# Side-chain edits in a minibinder against an HK97 gp10 family protein

The site on this HK97 gp10 family phage protein from Cytophagales poses a mixed chemical problem. A binder must cover nonpolar patches on helices and loops, satisfy the backbone of an exposed strand, and accommodate the lysines nearby. All structures here are models, and all binding effects are predicted from them rather than measured.

Target sequence: MKIYGMVDLQRKLSKLSREVPEIAKNEIEATGRLIEAEAKSNAPVDTGSLRQSGYYESINGGFGAKVTFSVAYAPFIEFGTGGSVMIPDGWGDLAEQFKGKGIRQINLPARPFLIPAYAKESKALIGRLNKHLAKLT

Starting minibinder, 91 residues: MSEEEKLKKELAELLERFKKRGMLIEPDIKHEKPGPKKKKGIVIYEGPLEMGELLEIFADEERKKEIKKKLKEVEEMQEKFLEEFEKAAEQ

Predicted complex (target, then binder):
């Protein structure tokens, strides 16, 4: 057996150029939507606007995903306040949660909701992509 | 143009698309809504601010290290995947 590489090379190149893109786009979308769902589930129950502000979007032609939480107080929940902060009237749900209780100054510990989901599922995604690549080569 | 040359060109274009983003999945927390102006004893940041900026502003040092480690691990795994893909393309 001498030049088995020409047919094998064309088959390998076809798999890498044609099959892998479809597998990757599908896995990336599934992972992005899973991160969105997990982050919403991790979000504190008393922050309904935070949960509702979460969304997935496809980027880089399907070769990437972005999971965004966009309510103004989201960083306070994910990272904590780093000290005491006044609750401004314009901060929506956060202000409403504490206004009726006579609380105008808060110091929040971190309650991470997005980063844990992202780290867990991104590692799982890479593992699955590596398995697909190994099977195709 | 031979079939092999066409496939190699398509693969090169695919590799460039994979490299276009440094992360396959982007976690994002936006501060897009205009907030109140700074009040005494409080710094209210008006958006938009990037996730890295928010991390530096809000998280204490221990949490920054933890989060940066997690993000770094994901980034390293992605880089390793791209390296394996390039190796497969070269044979």
């Amino acid at each position: 057996m001498k030049i088995y590489g020409m047919v094998d090379l064309q088959r390998k190149l076809s798999k890498l150029s044609r099959e892998v893109p479809e597998i990757a786009k599908n896995e990336i979308e599934a992972t992005g939507r899973l991160i969105e769902a997990e982050a919403k589930s991790n979000a504190p129950v008393d922050t309904g606007s935070l949960r509702q502000s979460g969304y997935y979007e496809s980027i880089n032609g399907g070769f990437g995903a972005k999971v965004t939480f966009s309510v103004a107080y989201a960083p306070f929940i994910e990272f904590g306040t780093g000290g005491s902060v006044m609750i401004p009237d314009g901060w929506g749900d956060l202000a409403e949660q504490f206004k009726g209780k006579g609380i105008r100054q808060i110091n929040l510990p971190a309650r991470p909701f997005l980063i844990p989901a992202y780290a867990k599922e991104s590692k799982a995604l890479i593992g699955r992509l590596n398995k697909h690549l190994a099977k195709l080569t | 143009m031979s079939e092999e040359e066409k496939l190699k060109k398509e693969l090169a274009e695919l590799l460039e698309r994979f490299k276009k983003r440094g992360m396959l999945i982007e976690p994002d927390i936006k501060h897009e809504k205009p907030g109140p102006k700074k009040k005494k004893g409080i710094v209210i940041y008006e958006g938009p601010l990037e996730m890295g900026e928010l991390l530096e502003i809000f998280a204490d040092e221990e949490r920054k290290k933890e989060i940066k480690k997690k993000l770094k691990e994901v980034e390293e795994m992605q880089e390793k995947f791209l390296e394996e893909f390039e190796k497969a393309a070269e044979q």

Each variant is compared with the working design, the best so far. Edited positions belong to the binder, and target residues are marked as such.

## E to L at position 3, K to I at 38, Y to F at 45

This variant is annotated as strongly affinity-lowering in the prediction. In the starting design, E3 in the first helix only grazes target Q10, and the strand residues K38 and Y45 make no lasting contact. The variant cannot be placed reliably, and these sparse contacts do not explain why.

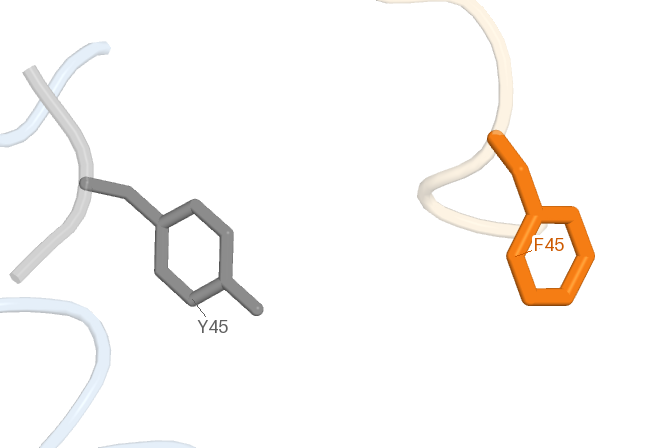
Y to F at position 45, designs superposed, with the old side chain gray and the new orange; no target residue, blue in the close-ups, is near enough to appear. The close-ups each come from a single predicted structure, whose polar contacts are dashed; the text counts only contacts that most of the models share.

## L to V at position 24, I to L at 25, M to R at 51

Per the model, these edits probably impair recognition severely. No dependable pose emerges. Originally, loop residue L24 hydrogen-bonds through its backbone to target A65, strand residue I25 nestles among target T31, I35 and Y118, and M51 in the second helix covers target F79 and I115. Altered branching or a charge on that nonpolar patch could be responsible.

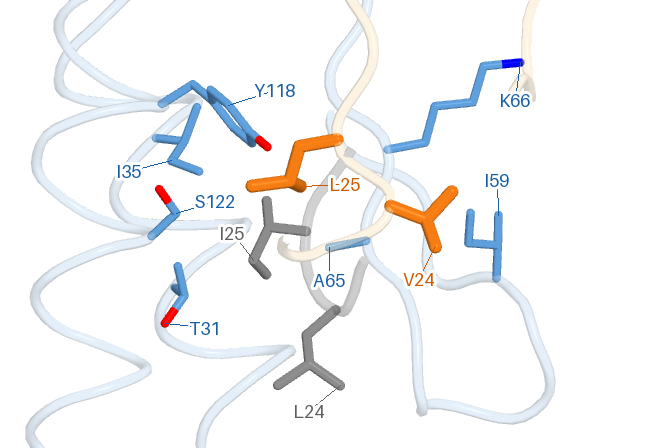
L to V at position 24 and I to L at 25, near target T31, I35, A65 and Y118.

## E to K at position 3, L to V at 7, I to L at 29

The predicted affinity trails far behind that of the working design, and the pose is uncertain. Beyond the marginal E3, the edits affect L7, which lies along target Q10, L13 and S14, and strand residue I29, which fits among target A74, P75, F79 and L114. That pocket may prefer isoleucine's shape, although no edit is isolated.

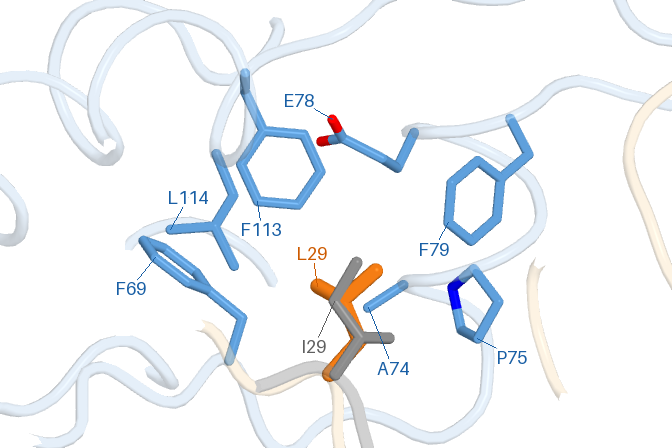
I to L at position 29, near target A74, P75, F79 and L114.

## E to L at position 3, K to Q at 70, E to K at 84

This combination tends to improve modelled binding and becomes the working design. Where glutamate skimmed target Q10, L3 reaches target M6, L9 and Q10, plausibly because leucine suits this largely nonpolar helical face. In the third helix, Q70 retains contact with target A119 and K84 stays peripheral. Credit cannot be divided among the edits.

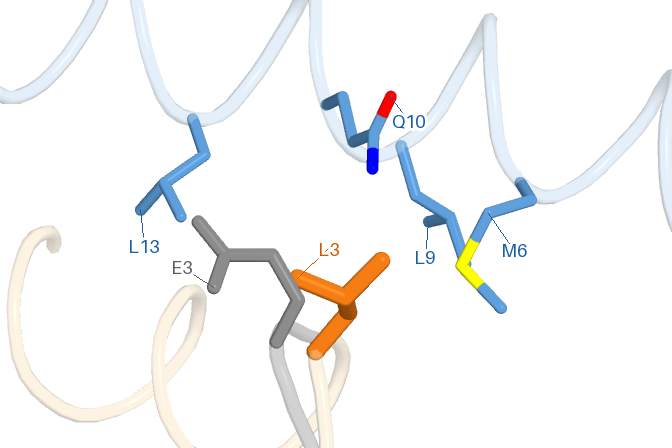
E to L at position 3, designs superposed, near target M6, L9, Q10 and L13.

## M to Y at position 23, Y to F at 45, Q to E at 91

The predicted call is sharply reduced binding, with no trustworthy pose. Loop residue M23 and terminal Q91 only brush target Y118 and K12, respectively. Both variants carrying F45 fare badly, so the tyrosine hydroxyl might support the binder's own fold, but that remains conjecture.

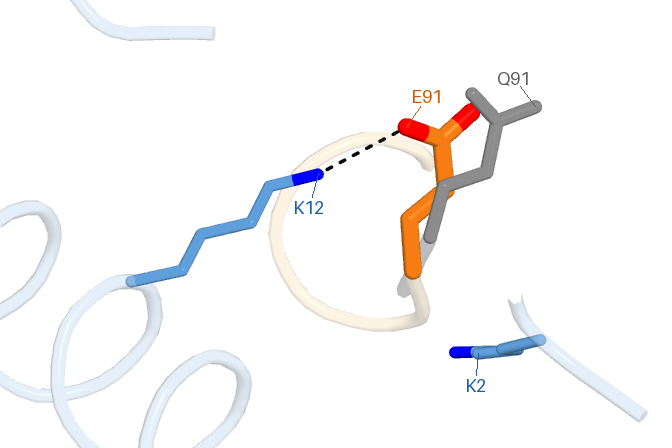
Q to E at position 91, near target K2 and K12.

## H to N at position 31, I to D at 42, F to L at 85

Predicted engagement of the target intensifies, and these edits are carried forward. In the loops, N31 gives up histidine's hydrogen bond to the target A72 backbone, and D42 leaves target S84 and V85. In the third helix, L85 keeps target V20 and L133 but releases target L16 and L136. Each edited position loses contact, so the local interactions do not explain the gain.

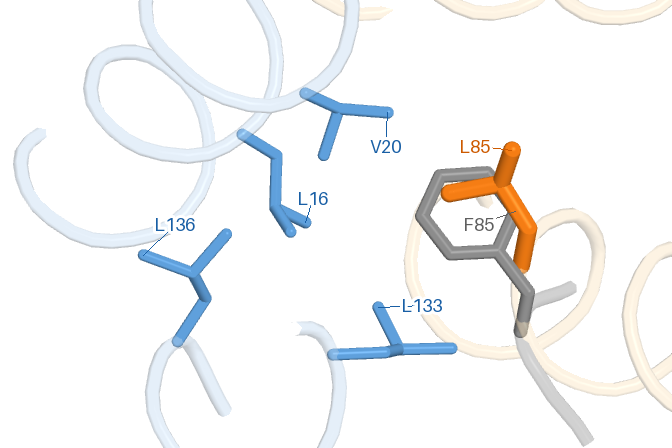
F to L at position 85, near target L16, V20, L133 and L136.

## L to E at position 24, K to E at 30, L to G at 55

The model annotates this variant as strongly affinity-lowering and cannot settle its pose. In principle, glutamate at strand position 30 removes a like-charge encounter with target K66. However, E24 introduces charge where leucine meets target L125, and G55 removes a side chain from target F79 while potentially loosening the second helix. These costs may dominate.

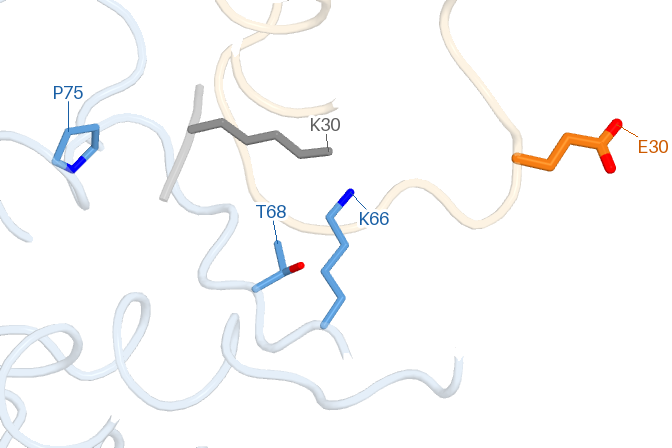
K to E at position 30, designs superposed, near target K66, T68 and P75.

## K to L at position 30, V to I at 74, F to N at 81

Per the model, recognition is probably much impaired. L30 avoids the repulsion from target K66 and pairs with the target F69 backbone, while I74 extends valine's contacts to target I126. N81, in the third helix, hydrogen-bonds to target I126 and N130 but loses target L129. These polar bonds may be a poor substitute for an aromatic ring among leucines.

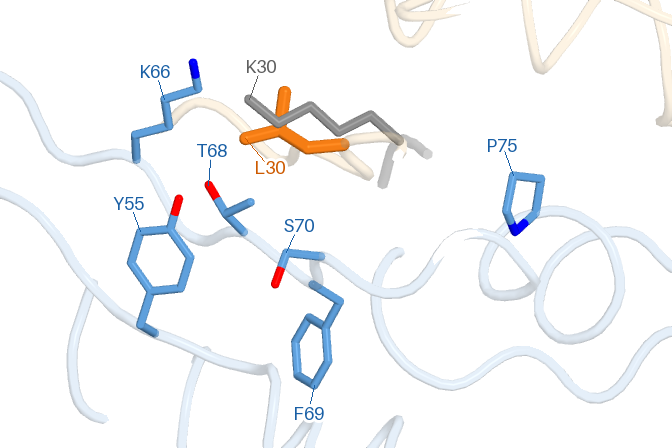
K to L at position 30, near target K66, T68, F69 and S70.

## P to S at position 27, D to S at 28, I to G at 29

The expected affinity falls far short of the working design's. S27 loses proline's contacts with target L114, I115 and Y118. S28 forfeits the salt bridge to target K66 and the backbone pairing with target V67 and F69, and G29 vacates isoleucine's pocket. The pose shifts, suggesting that this strand segment holds the binder in register.

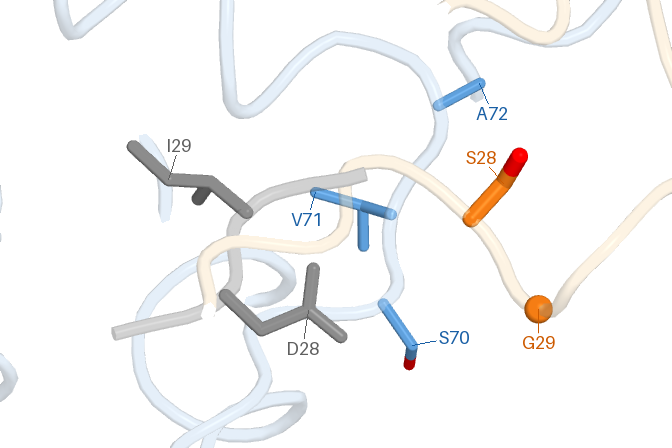
D to S at position 28 and I to G at 29, designs superposed, near target S70, V71 and A72.

## E to K at position 4, G to P at 22, K to I at 38

These edits tend to improve predicted binding and enter the working design. K4 lets go of target L9, and loop position 22 remains without steady contact. I38 trades lysine's hydrogen bond to the target G82 backbone for nonpolar contact with target F76. Binder K40 now bonds to target G82, and binder K39 pairs with the target M86 backbone. Better seating of this second strand may account for the gain.

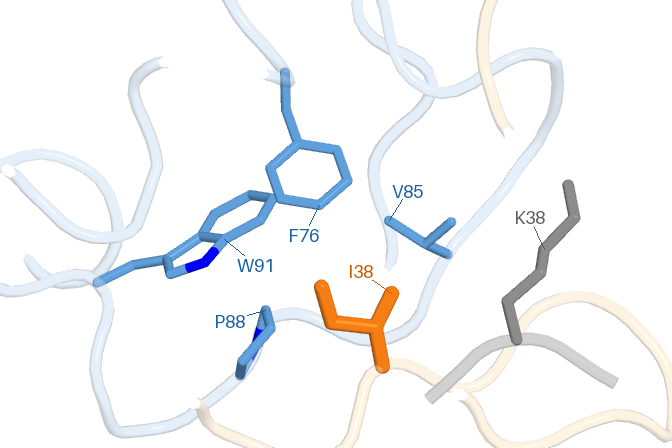
K to I at position 38, designs superposed, near target F76, V85, P88 and W91.

## M to G at position 23, L to F at 24, N to H at 31

The prediction here is reduced binding. F24 keeps the backbone bond to target A65 and adds contact with target L125, I126 and L129, while G23 and H31 remain marginal. Binder I25, however, loses its hydrogen bond to target Y118. The bulkier ring or more flexible glycine may unsettle the adjoining strand.

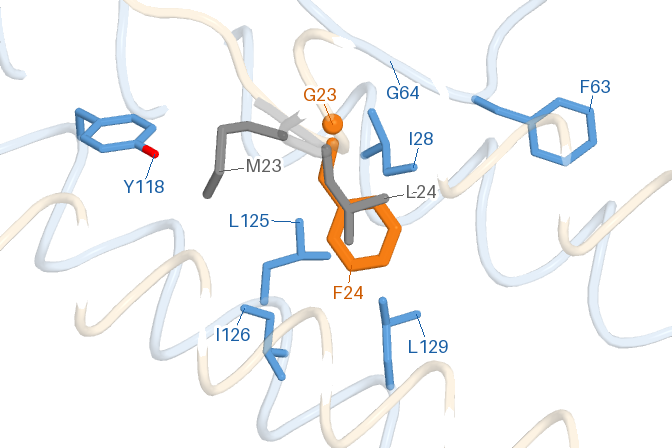
M to G at position 23 and L to F at 24, near target F63, G64, L125, I126 and L129.

## L to K at position 3, L to V at 7, R to H at 63

Modelled engagement persists essentially unchanged, and the working design stays. K3 loses leucine's contacts, by now with target Q10, L13 and S14. V7 still meets target L136, and H63 in the third helix keeps target A110 but not target P112. These positions appear tolerant, which points tentatively to L29 as the liability in the earlier variant carrying K3 and V7.

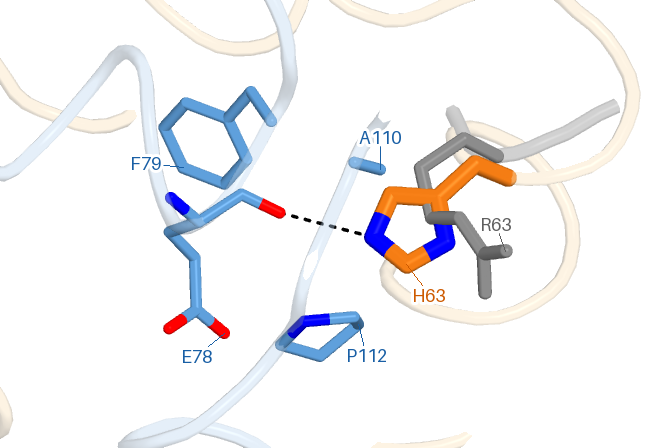
R to H at position 63, near target E78, F79, A110 and P112.

## F to V at position 58, I to V at 67, F to N at 81

This variant is annotated as strongly affinity-lowering by the model. V58 in the second helix keeps target F76 and exchanges target T81 for target F79, which position 67 also continues to touch. N81 abandons target L129, N130 and L133 for target I126. A second large loss with N81 implicates the missing ring, though the smaller valines may contribute.

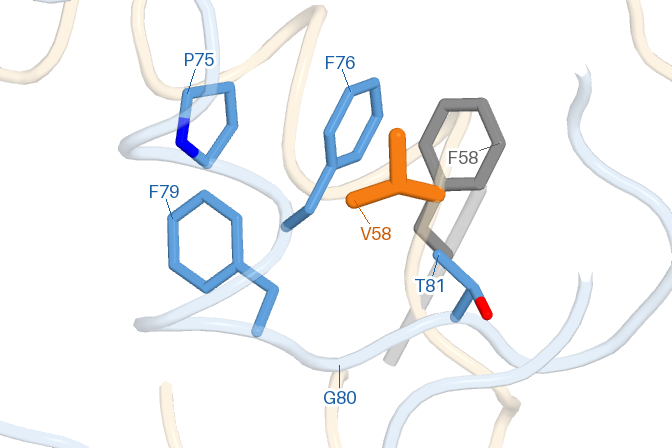
F to V at position 58, near target P75, F76, F79 and T81.

## E to F at position 26, P to A at 36, F to Y at 58

Per the model, these edits probably impair recognition. F26 preserves strand pairing and contact with target I59 and K66, but removes a negative charge beside that lysine. Loop residue A36 releases target P88. Y58 adds target V85 to phenylalanine's contacts, while binder I38 loses target F76. Either the lost charge or the disturbed packing could matter.

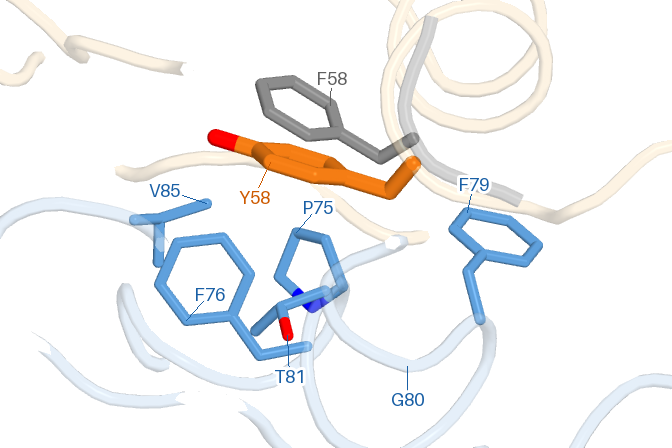
F to Y at position 58, near target F76, F79, T81 and V85.

## P to A at position 27, I to V at 38, Q to K at 78

The computed affinity trails that of the working design. A27 retains target L114 and Y118 but not target I115, and the shorter V38 no longer reaches target F76. Position 78 in the third helix only grazes target I126 with either side chain. Thinner nonpolar coverage is the likely cause.

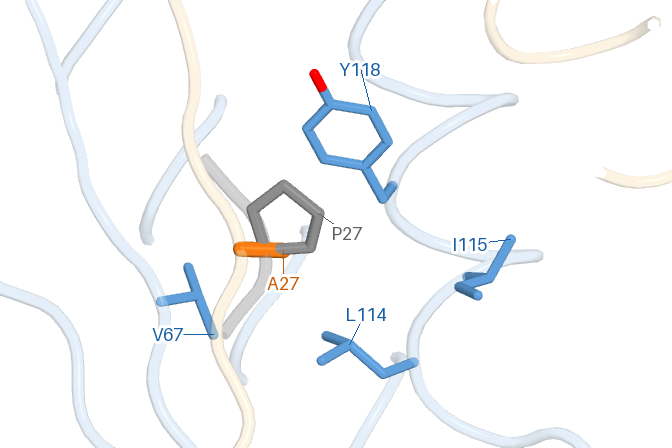
P to A at position 27, near target V67, L114, I115 and Y118.

## D to S at position 28, I to P at 29, P to I at 36

This combination tends to worsen predicted binding. S28 maintains backbone pairing but cannot form the salt bridge to target K66. P29 keeps only target P75 from isoleucine's pocket, and I36 leaves target P88. The surviving strand pairing may explain why the loss is smaller than in the variant with S27, S28 and G29.

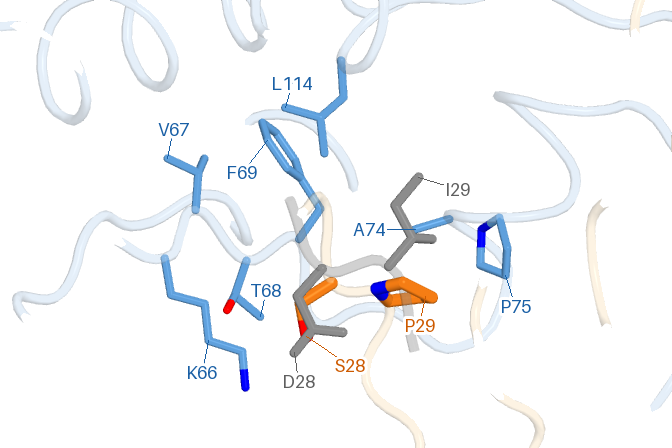
D to S at position 28 and I to P at 29, near target K66, T68, P75 and L114.

## K to E at position 4, E to Q at 26, M to E at 51

The predicted call is greatly reduced binding. Position 4 stays clear of the target, and Q26 keeps glutamate's contacts without its charge. E51 loses target I115 and scarcely reaches target F79. Together with the arginine variant, this suggests that position 51 tolerates neither charge, although neither is tested alone.

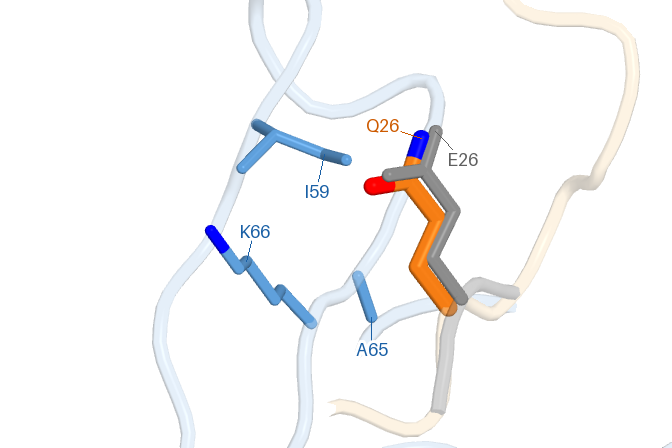
E to Q at position 26, near target I59, A65 and K66.

## P to I at position 27, F to S at 81, K to T at 84

Predicted engagement wanes. I27 loses target I115, as alanine does, so proline's shape may matter more than bulk. S81 touches target L125 instead of target L129, N130 and L133, again leaving the ring's site uncovered. T84 remains peripheral.

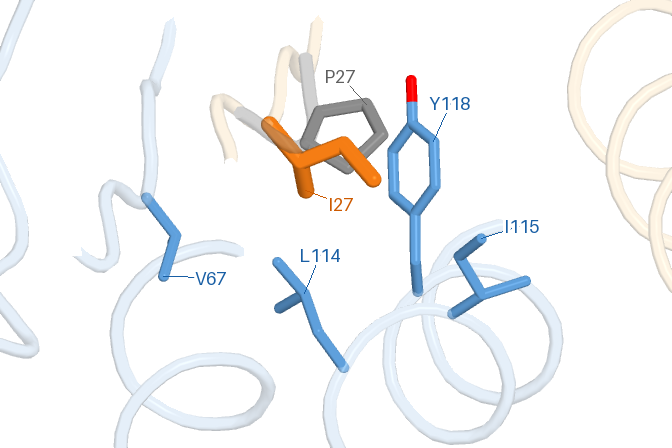
P to I at position 27, near target V67, L114, I115 and Y118.

## The resulting design

The best design overall accumulates three sets of edits: L3, Q70 and K84; N31, D42 and L85; and K4, P22 and I38. It is predicted to bind far better than the starting design, with a confidently modelled interface.

Final sequence: MSLKEKLKKELAELLERFKKRPMLIEPDIKNEKPGPKIKKGDVIYEGPLEMGELLEIFADEERKKEIKKQLKEVEEMQEKFLEKLEKAAEQ

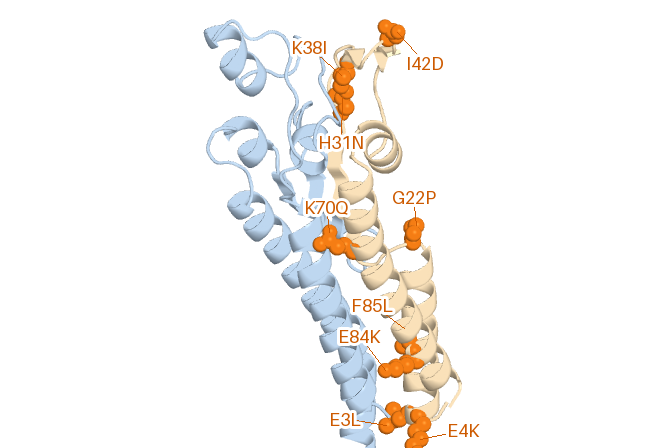
The final complex, with the target pale blue, the binder pale orange and side chains differing from the start as orange spheres.

## What the target asks of a binder

Because the edits come in groups, individual preferences are inferences. The predictions favor a binder strand paired with the backbone of target A65, V67 and F69. Along it, I25 meets target T31, Y118 and L125, P27 meets target L114, I115 and Y118, and I29 fills the pocket by target P75. Acidic side chains at 26 and 28 complement target K66.

Around this strand, the predictions favor nonpolar coverage: M51, L55 and I67 at target F79, I38 and F58 at target F76, and F81 at target L129 and L133. Positions 3, 7 and 63 appear more permissive. They disfavor charge at 51, small polar residues at 81, reshaping positions 27 to 29 and, less certainly, removing the Y45 hydroxyl.